User: The target is a DUF503 domain-containing protein from an Acidobacteriota bacterium.

Target sequence: MIVAVALFEIHIPYAQSLKDKRMVVRSLRDRLRSRFDVAANEVALQDFHQRARLAVSFIVDGGASADGMLEKLRSFVESNTDATVVGWMSEKLDFDENAGL

Starting nanobody, numbered sequentially along the chain: QVQLQESGGGLVQPGGSLRLSCIASGRISDDFVMGWFRQVPGKERTFVSGIDWDTGSAYYVNSVKGRFTISRDRAKNTVYLQMNSLKPEDTAVYYCAAFDDPLDKLYWGQGTQVTVSS

Folding the sequences together gives this model.
């Protein structure tokens, strides 16, 4: 089985305060959780008015399924007209689900 | 617990105007940001405008800046969106949103349809 993580950064040029940014970031986080059933949180740059870093994570049965989900997640975030994606990276961790416990 | 009810949507011609209202029930504190999002069918809900409940400071996406004006009436627990110079691209369901910043919680209304057609 695969545990996948994506980390990405967004730019929100119209935000004028941390509260303004957090409203936009919260909307995106909640939609990621609801639409894709992933864990999602803001993880860095919390003190920047116009920048945020979010991470998402999920579990799937194989690497092809992980790549497909990562592509859907990136496409979803990039279709958000509230913010511009300025960076994206991901990792996959392979775990043996048949390992001794 | 916050409940939001939008009104004021409708059909207008390009260049027309509409005024949306959003009445909040429940406590809206000075730590809240109130705002409007919109959604075209088959697309993602996107931010339009927000207003700091305490200071009245407003902010807008570039595509509506200069055409839309957000305001609030603290005594009536109401947020308004004055939409002028409407374009067909403004056609969407408009959702009122309330963000409780200390609780990190976002509340939504059920939406009001705005249709701009030639």
């Amino acid at each position: 089985m695969i545990v996948a993580v994506a980390l990405f950064e967004i730019h929100i040029p119209y935000a004028q305060s941390l509260k303004d940014k957090r409203m936009v970031v919260r909307s995106l986080r909640d939609r990621l959780r609801s639409r894709f059933d992933v864990a999602a949180n803001e993880v860095a740059l919390q003190d920047f008015h116009q920048r945020a870093r979010l991470a998402v994570s999920f579990i799937v049965d194989g690497g092809a399924s992980a790549d497909g989900m990562l592509e859907k997640l990136r496409s979803f975030v990039e279709s958000n007209t509230d913010a511009t994606v300025v960076g994206w990276m991901s990792e996959k961790l392979d775990f043996d689900e048949n390992a001794g416990l | 617990q916050v409940q939001l009810q939008e009104s004021g949507g409708g059909l207008v011609q390009p260049g027309g105007s509409l005024r949306l209202s959003c009445i909040a029930s429940g406590r809206i504190s000075d730590d809240f940001v109130m705002g409007w999002f919109r959604q075209v069918p088959g697309k993602e809900r996107t931010f339009v405008s927000g207003i700091d409940w305490d200071t009245g400071s407003a902010y807008y996406v570039n595509s509506v800046k200069g055409r839309f004006t957000i305001s609030r009436d603290r005594a009536k627990n109401t947020v308004y969106l004055q939409m002028n110079s409407l374009k067909p691209e403004d056609t969407a369901v408009y959702y009122c949103a309330a963000f409780d910043d200390p609780l990190d919680k976002l509340y939504w209304g059920q939406g009001t349809q705005v249709t701009v057609s030639s």

Advisor: All structures and binding effects discussed here are computed rather than measured.

User: What does L106Y do in the binder's CDR3?

Advisor: In the starting design, L106 rests against M23, R26 and S27 on a target helix. The mutation is predicted to destabilize the complex greatly, so the start remains the running best. No reliable binding pose emerges, which leaves no new contacts to read. One possibility is that tyrosine's polar hydroxyl is hard to accommodate at this spot.

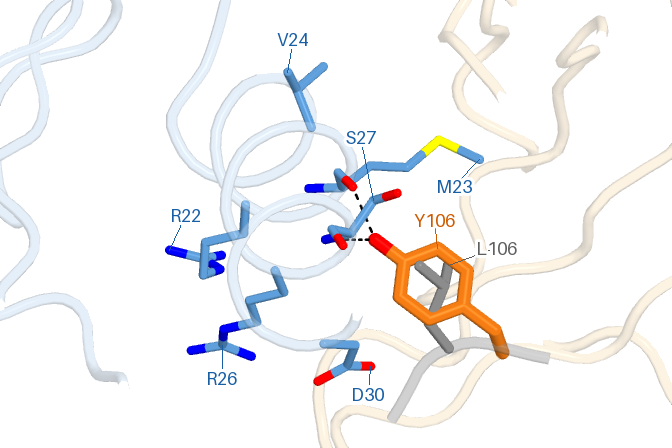
L106Y is shown near target M23, R26 and S27, with the old side chain gray, the new one orange and target residues blue. Here and below, any dashes link polar atoms that lie close in one sampled model; the text goes by what most predictions agree on, which may be fewer bonds.

User: What about F32D in CDR1?

Advisor: Binder F32 only grazes target K19. Even so, this design underperforms the start in silico by a wide margin. D32 makes no lasting contact with the target, and packing is lost between binder Y59 and target Q16, and between binder D101 and target K19. The phenylalanine may support the binding loops in a way that a small, charged residue cannot.

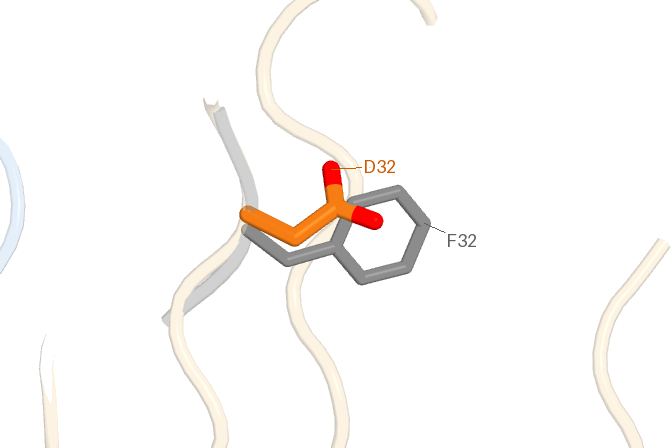
The binder's F32D mutation is seen up close, with no target residue near enough to draw.

User: How does F99P in CDR3 fare?

Advisor: Binder F99 lies against target R22, M23 and R26. With proline there, the nanobody is predicted to bind far more weakly, and its placement becomes uncertain. An aromatic ring can cover methionine and the hydrocarbon stems of arginines. Proline removes that surface and also restricts the backbone, and either effect could be responsible.

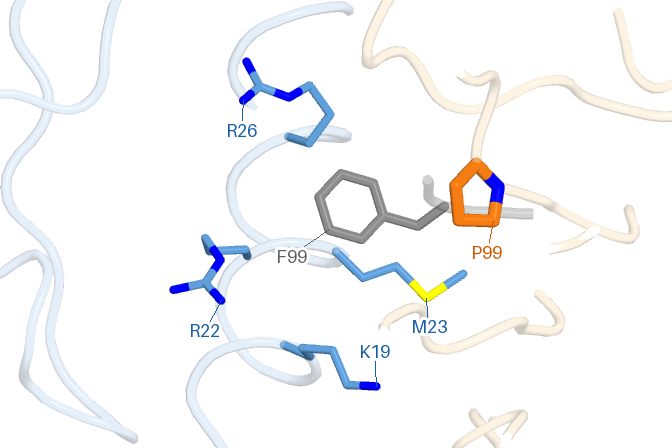
F99P is laid onto the earlier design's pose beside target K19, R22, M23 and R26.

User: Back at position 106, what happens with L106V?

Advisor: The leucine being replaced touches target M23, R26 and S27. This design falls far short of the start in silico and yields no trustworthy pose. Valine is still hydrophobic, but it is shorter and branches next to the backbone, so it probably cannot reach the same stretch of helix.

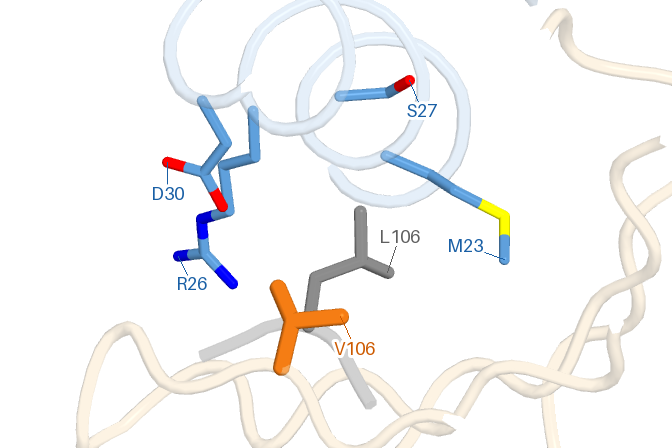
L106V appears with target M23, R26, S27 and D30.

User: And G35L in CDR1?

Advisor: Binder G35 makes only glancing contact with target M23. Leucine here is predicted to destabilize the complex severely. No dependable arrangement of the two chains results. Since glycine has no side chain, it may be leaving room that target M23 or neighboring binder residues need.

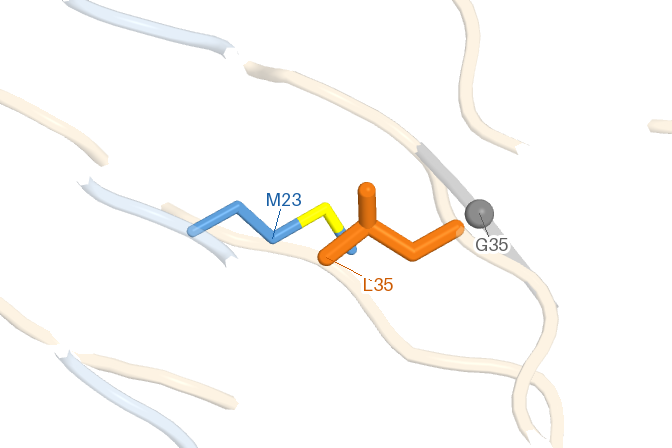
G35L is overlaid on the earlier design's pose next to target M23.

User: What does D30Y do in the binder's CDR1?

Advisor: Binder D30 just brushes target K19. The design is predicted to bind more weakly than the start, which stays the running best. Y30 brushes the same lysine, so the contacts do not explain the decline. A bulky ring may simply suit this part of the loop poorly.

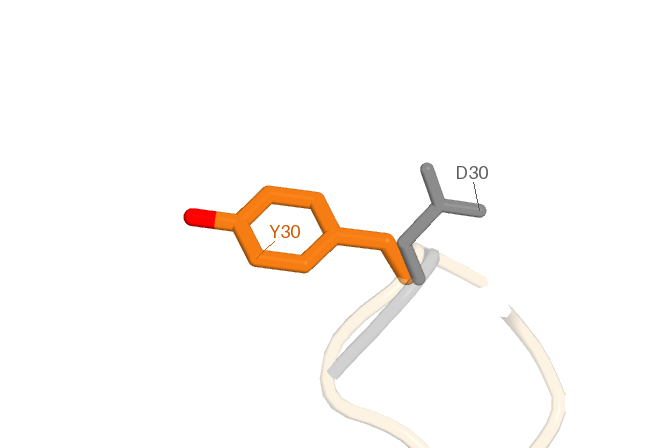
The binder's D30Y mutation is shown with no target residue close enough to include.

User: What comes of A97L in CDR3?

Advisor: Binder A97 scarcely reaches target M23. The design performs about the same as the start in silico, and the mutation is not kept. L97 now presses against target M23, as do binder F47 and Y59. However, binder L106 loses its packing with that methionine, and F47 loses its packing with target V24. The gains and losses plausibly cancel.

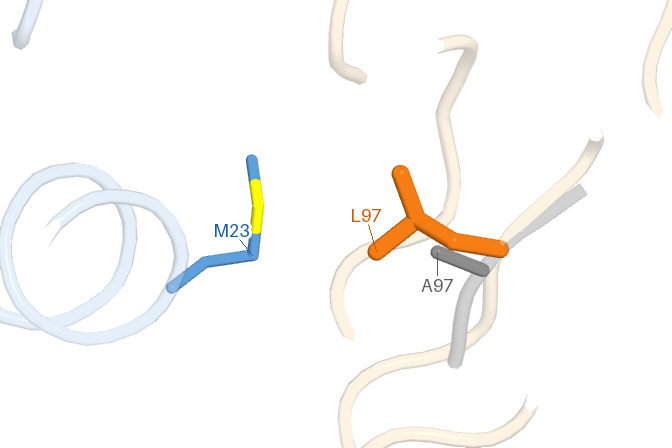
A97L is shown alongside target M23.

User: How about L106A?

Advisor: This trims the binder leucine that covers target M23, R26 and S27. The design is predicted to bind much more weakly, and it cannot be placed on the target with confidence. As with valine, the likely problem is reach, since a lone methyl group supplies little of leucine's nonpolar surface.

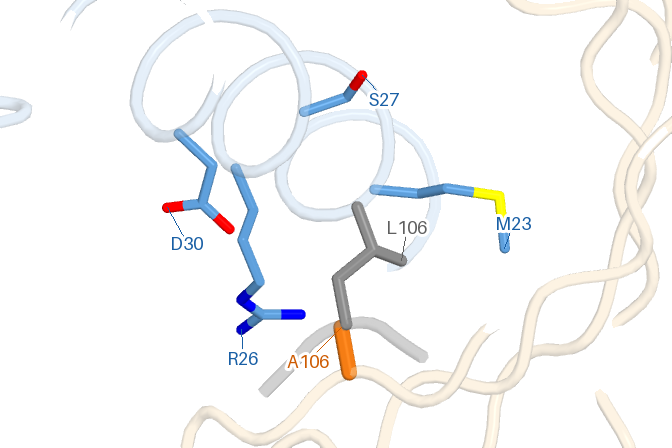
L106A is drawn with target M23, R26, S27 and D30.

User: What is the effect of D101R in CDR3?

Advisor: Binder D101 forms a salt bridge with target R22 and leans on target K19. Reversing its charge is predicted to destabilize the complex strongly. There is no reliable pose to inspect, but the chemistry suggests a cause: the salt bridge is removed, and a long, positive side chain arrives beside target residues that are already positive.

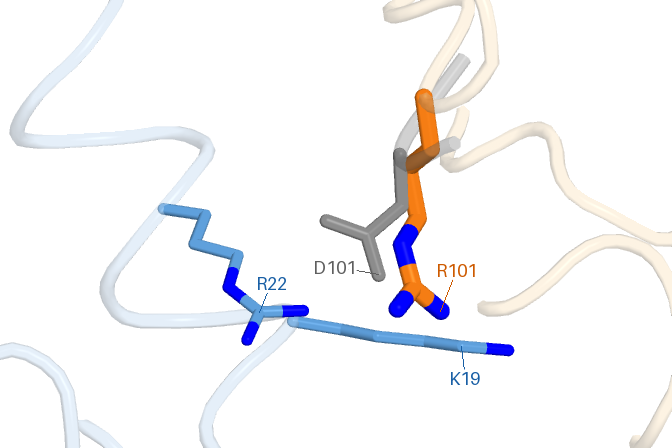
D101R is shown with target K19 and R22.

User: What does S57H do in CDR2?

Advisor: Binder S57 has only marginal contact with target Q16. This design outperforms the start in silico and becomes the running best, so S57H is carried forward. H57 settles against target Q16 and hydrogen bonds to target D20, while binder Y59 gives up its packing with Q16. Histidine's longer reach and polar ring probably let it offer both packing surface and a partner for the carboxylate.

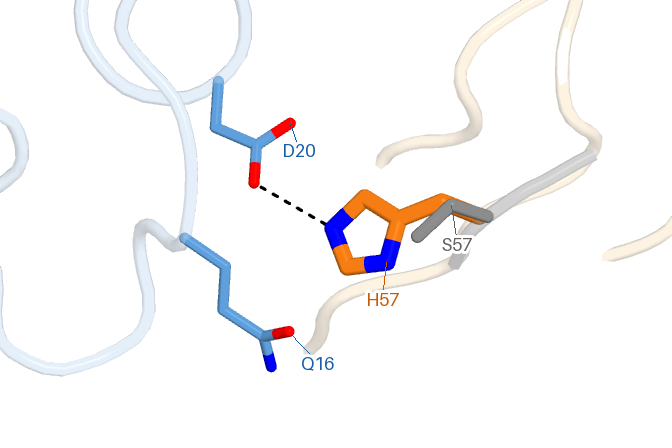
S57H is shown with target Q16 and D20.

User: With S57H in place, what does L106K do?

Advisor: Binder L106 still sits on target M23, R26 and S27. The lysine design is predicted to bind far more weakly than the running best and has no well-defined pose. Lysine has length, but its charged tip is probably unwelcome in a packed site next to target R26.

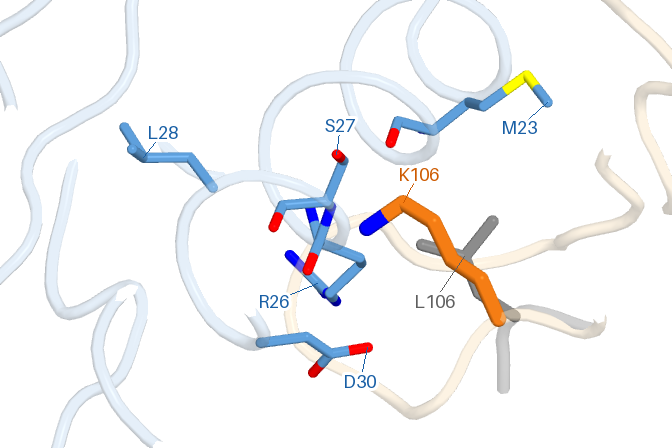
L106K is laid onto the earlier design's pose among target M23, R26, S27, L28 and D30.

User: And D30A in the binder?

Advisor: In the running best, the backbone of binder D30 hydrogen bonds to target K19. Predicted binding is essentially unchanged with alanine, and the mutation is not adopted. A30 only skims the lysine, which suggests that neither this hydrogen bond nor the acidic side chain contributes much.

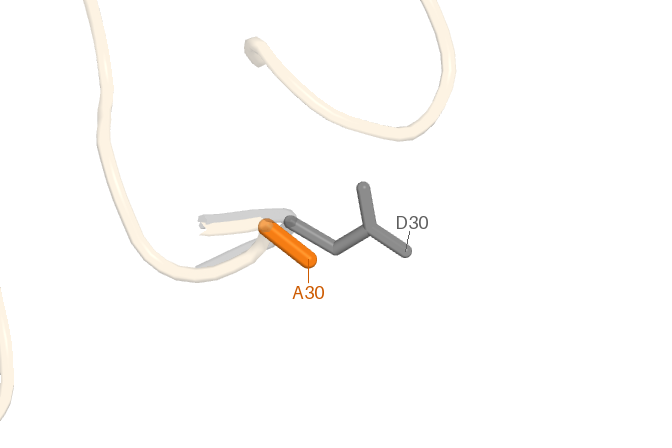
The binder's D30A mutation is seen up close, with no target residue within drawing range.

User: What happens with F32V?

Advisor: Binder F32 again has just a faint contact with target K19. The design underperforms the running best in silico. V32 has no consistent target contact, and the backbone hydrogen bond from binder D30 to target K19 disappears. Taken with F32D, this suggests that the large ring helps shape CDR1 and that being hydrophobic is not enough.

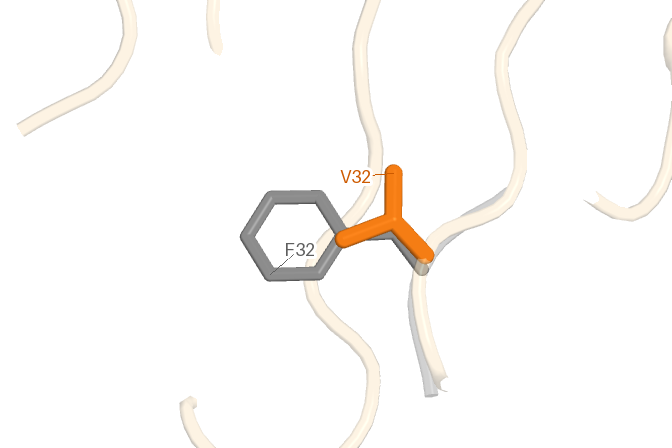
The binder's F32V mutation is shown without target residues, as none lies close enough.

User: What does A97L do on the S57H background?

Advisor: Binder A97 still hardly meets target M23. The design is about level with the running best in silico, so alanine stays. L97 again packs against target M23 while binder L106 loses that contact and picks up target D30. Binder F47 also gains contact with the methionine, and the backbone hydrogen bond to target K19 passes from binder D30 to binder D31. The added bulk seems to redistribute contacts without a net benefit.

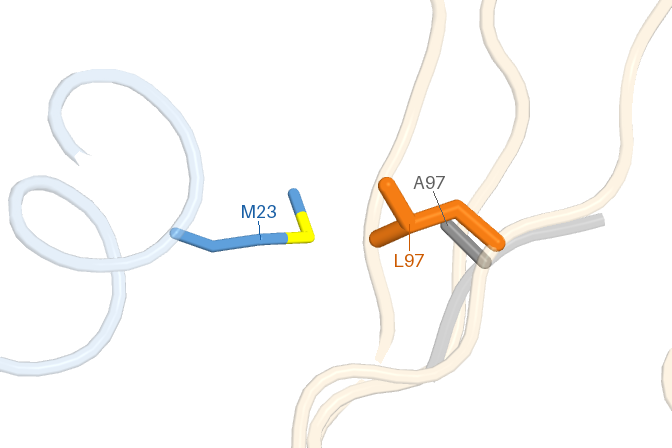
A97L is drawn next to target M23.

User: How does Y59M in CDR2 fare?

Advisor: Binder Y59 lies against target Y14 and D20 and hydrogen bonds to the backbone of that aspartate. Methionine is predicted to leave the stability of the complex about the same, and it is not carried forward. M59 keeps the packing without the hydrogen bond, so the fit of this side chain may matter more than the hydroxyl.

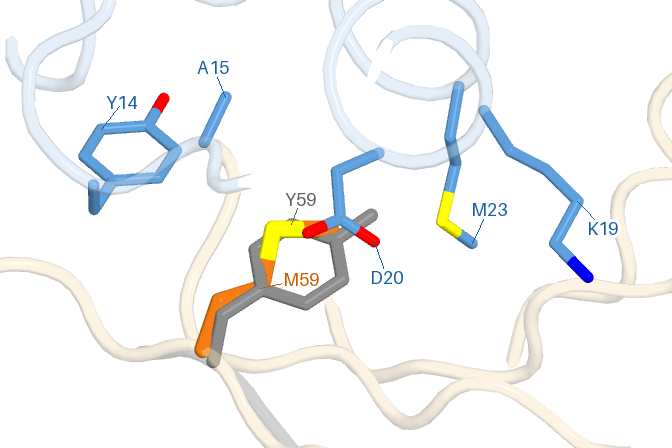
Y59M appears with target Y14, A15, K19, D20 and M23.

User: And Y59W?

Advisor: This replaces the same tyrosine, with its packing against target Y14 and D20 and its bond to the D20 backbone. The mutation is predicted to destabilize the complex. W59 retains only the packing with D20. Binder H57 loses its contacts with target Q16 and D20, and binder D30 loses its backbone bond to target K19. The larger, rigid indole probably disturbs its neighbors where flexible methionine can adapt.

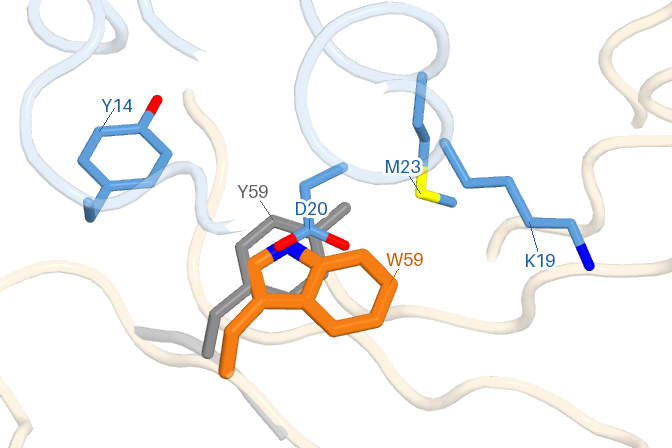
Y59W is shown among target Y14, K19, D20 and M23.

User: What about D31E in CDR1?

Advisor: Binder D31 lightly touches target K19. The design is predicted to bind about as tightly as the running best, which stays as it is. E31 has the same slight contact, so extending the acid by one carbon appears to bring no new partner within reach.

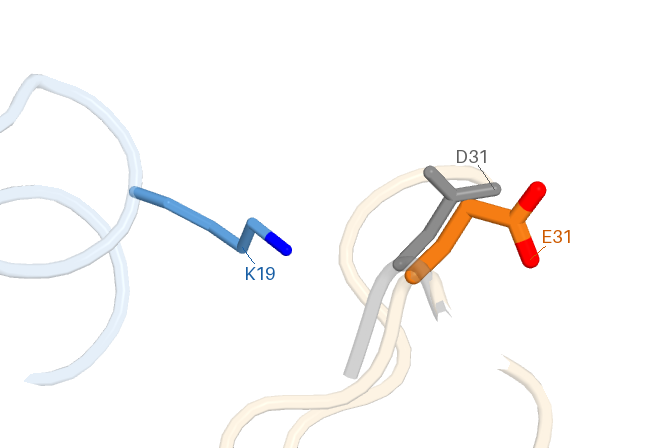
The binder's D31E mutation is shown beside target K19.

User: What does L106F do?

Advisor: Binder L106 contacts target M23, R26 and S27. With phenylalanine, the design is predicted to bind more tightly, and it becomes the running best. F106 covers the same residues, and binder D52 gains packing against target K19. A broad, nonpolar ring probably fits this helix face more fully. The contrast with L106Y points to the hydroxyl as tyrosine's problem, although that design also lacks S57H.

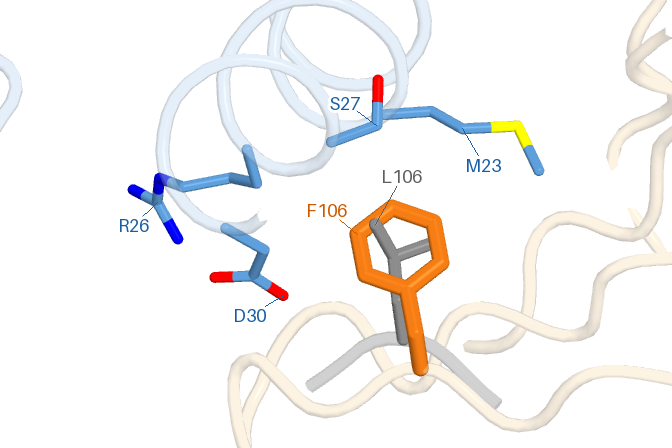
L106F is shown with target M23, R26, S27 and D30.

User: On top of S57H+L106F, what does G35W do?

Advisor: Binder G35 is only just in contact with target M23. The design greatly underperforms the running best in silico and is dropped. It gives no credible pose, echoing G35L and supporting the idea that there is no room here for a large side chain.

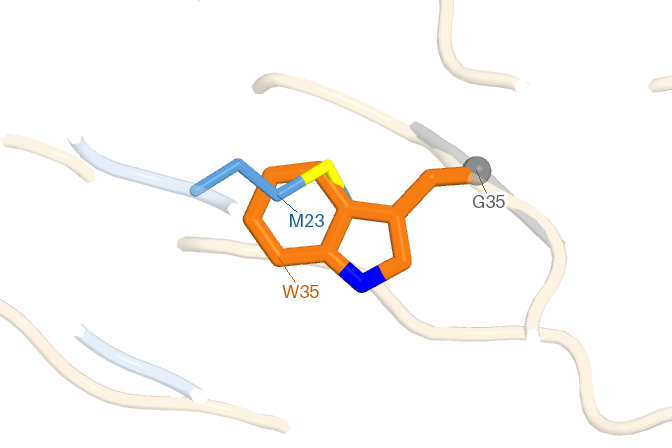
G35W is placed on the earlier design's pose beside target M23.

User: Which design is best overall?

Advisor: It is S57H+L106F, which is predicted to bind far more tightly than the start and has a confidently modelled interface.

Its sequence is: QVQLQESGGGLVQPGGSLRLSCIASGRISDDFVMGWFRQVPGKERTFVSGIDWDTGHAYYVNSVKGRFTISRDRAKNTVYLQMNSLKPEDTAVYYCAAFDDPLDKFYWGQGTQVTVSS

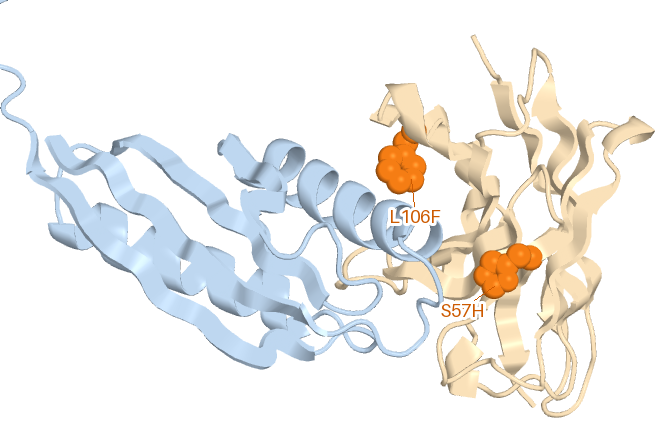
The whole final complex is shown with the target pale blue, the binder pale orange and the side chains changed by S57H+L106F as orange spheres.

User: What does this target want from a binder?

Advisor: The predictions favor nonpolar packing around target M23, supplied by binder V33, F37, F47, F99 and F106. Position 106 is demanding: phenylalanine does best and leucine serves, while shorter side chains, lysine and tyrosine all do far worse.

Around that core, they favor acidic binder residues facing the target's positive ones, with D52 pairing with target K19, D101 with target R22, and D104 with target R26 and R29. Of these, only D101 is probed by a mutation, so the others rest on modelled contacts alone. Near target Y14, Q16 and D20, the preference is for histidine at binder position 57, which packs and hydrogen bonds, beside tyrosine or methionine at 59.

The predictions argue against bulk at binder position 35, proline at 99, positive charge at 101, tryptophan at 59 and tyrosine at 30, and they show no gain from leucine at 97. They also favor keeping F32, which, like G35, seems to matter despite hardly touching the target.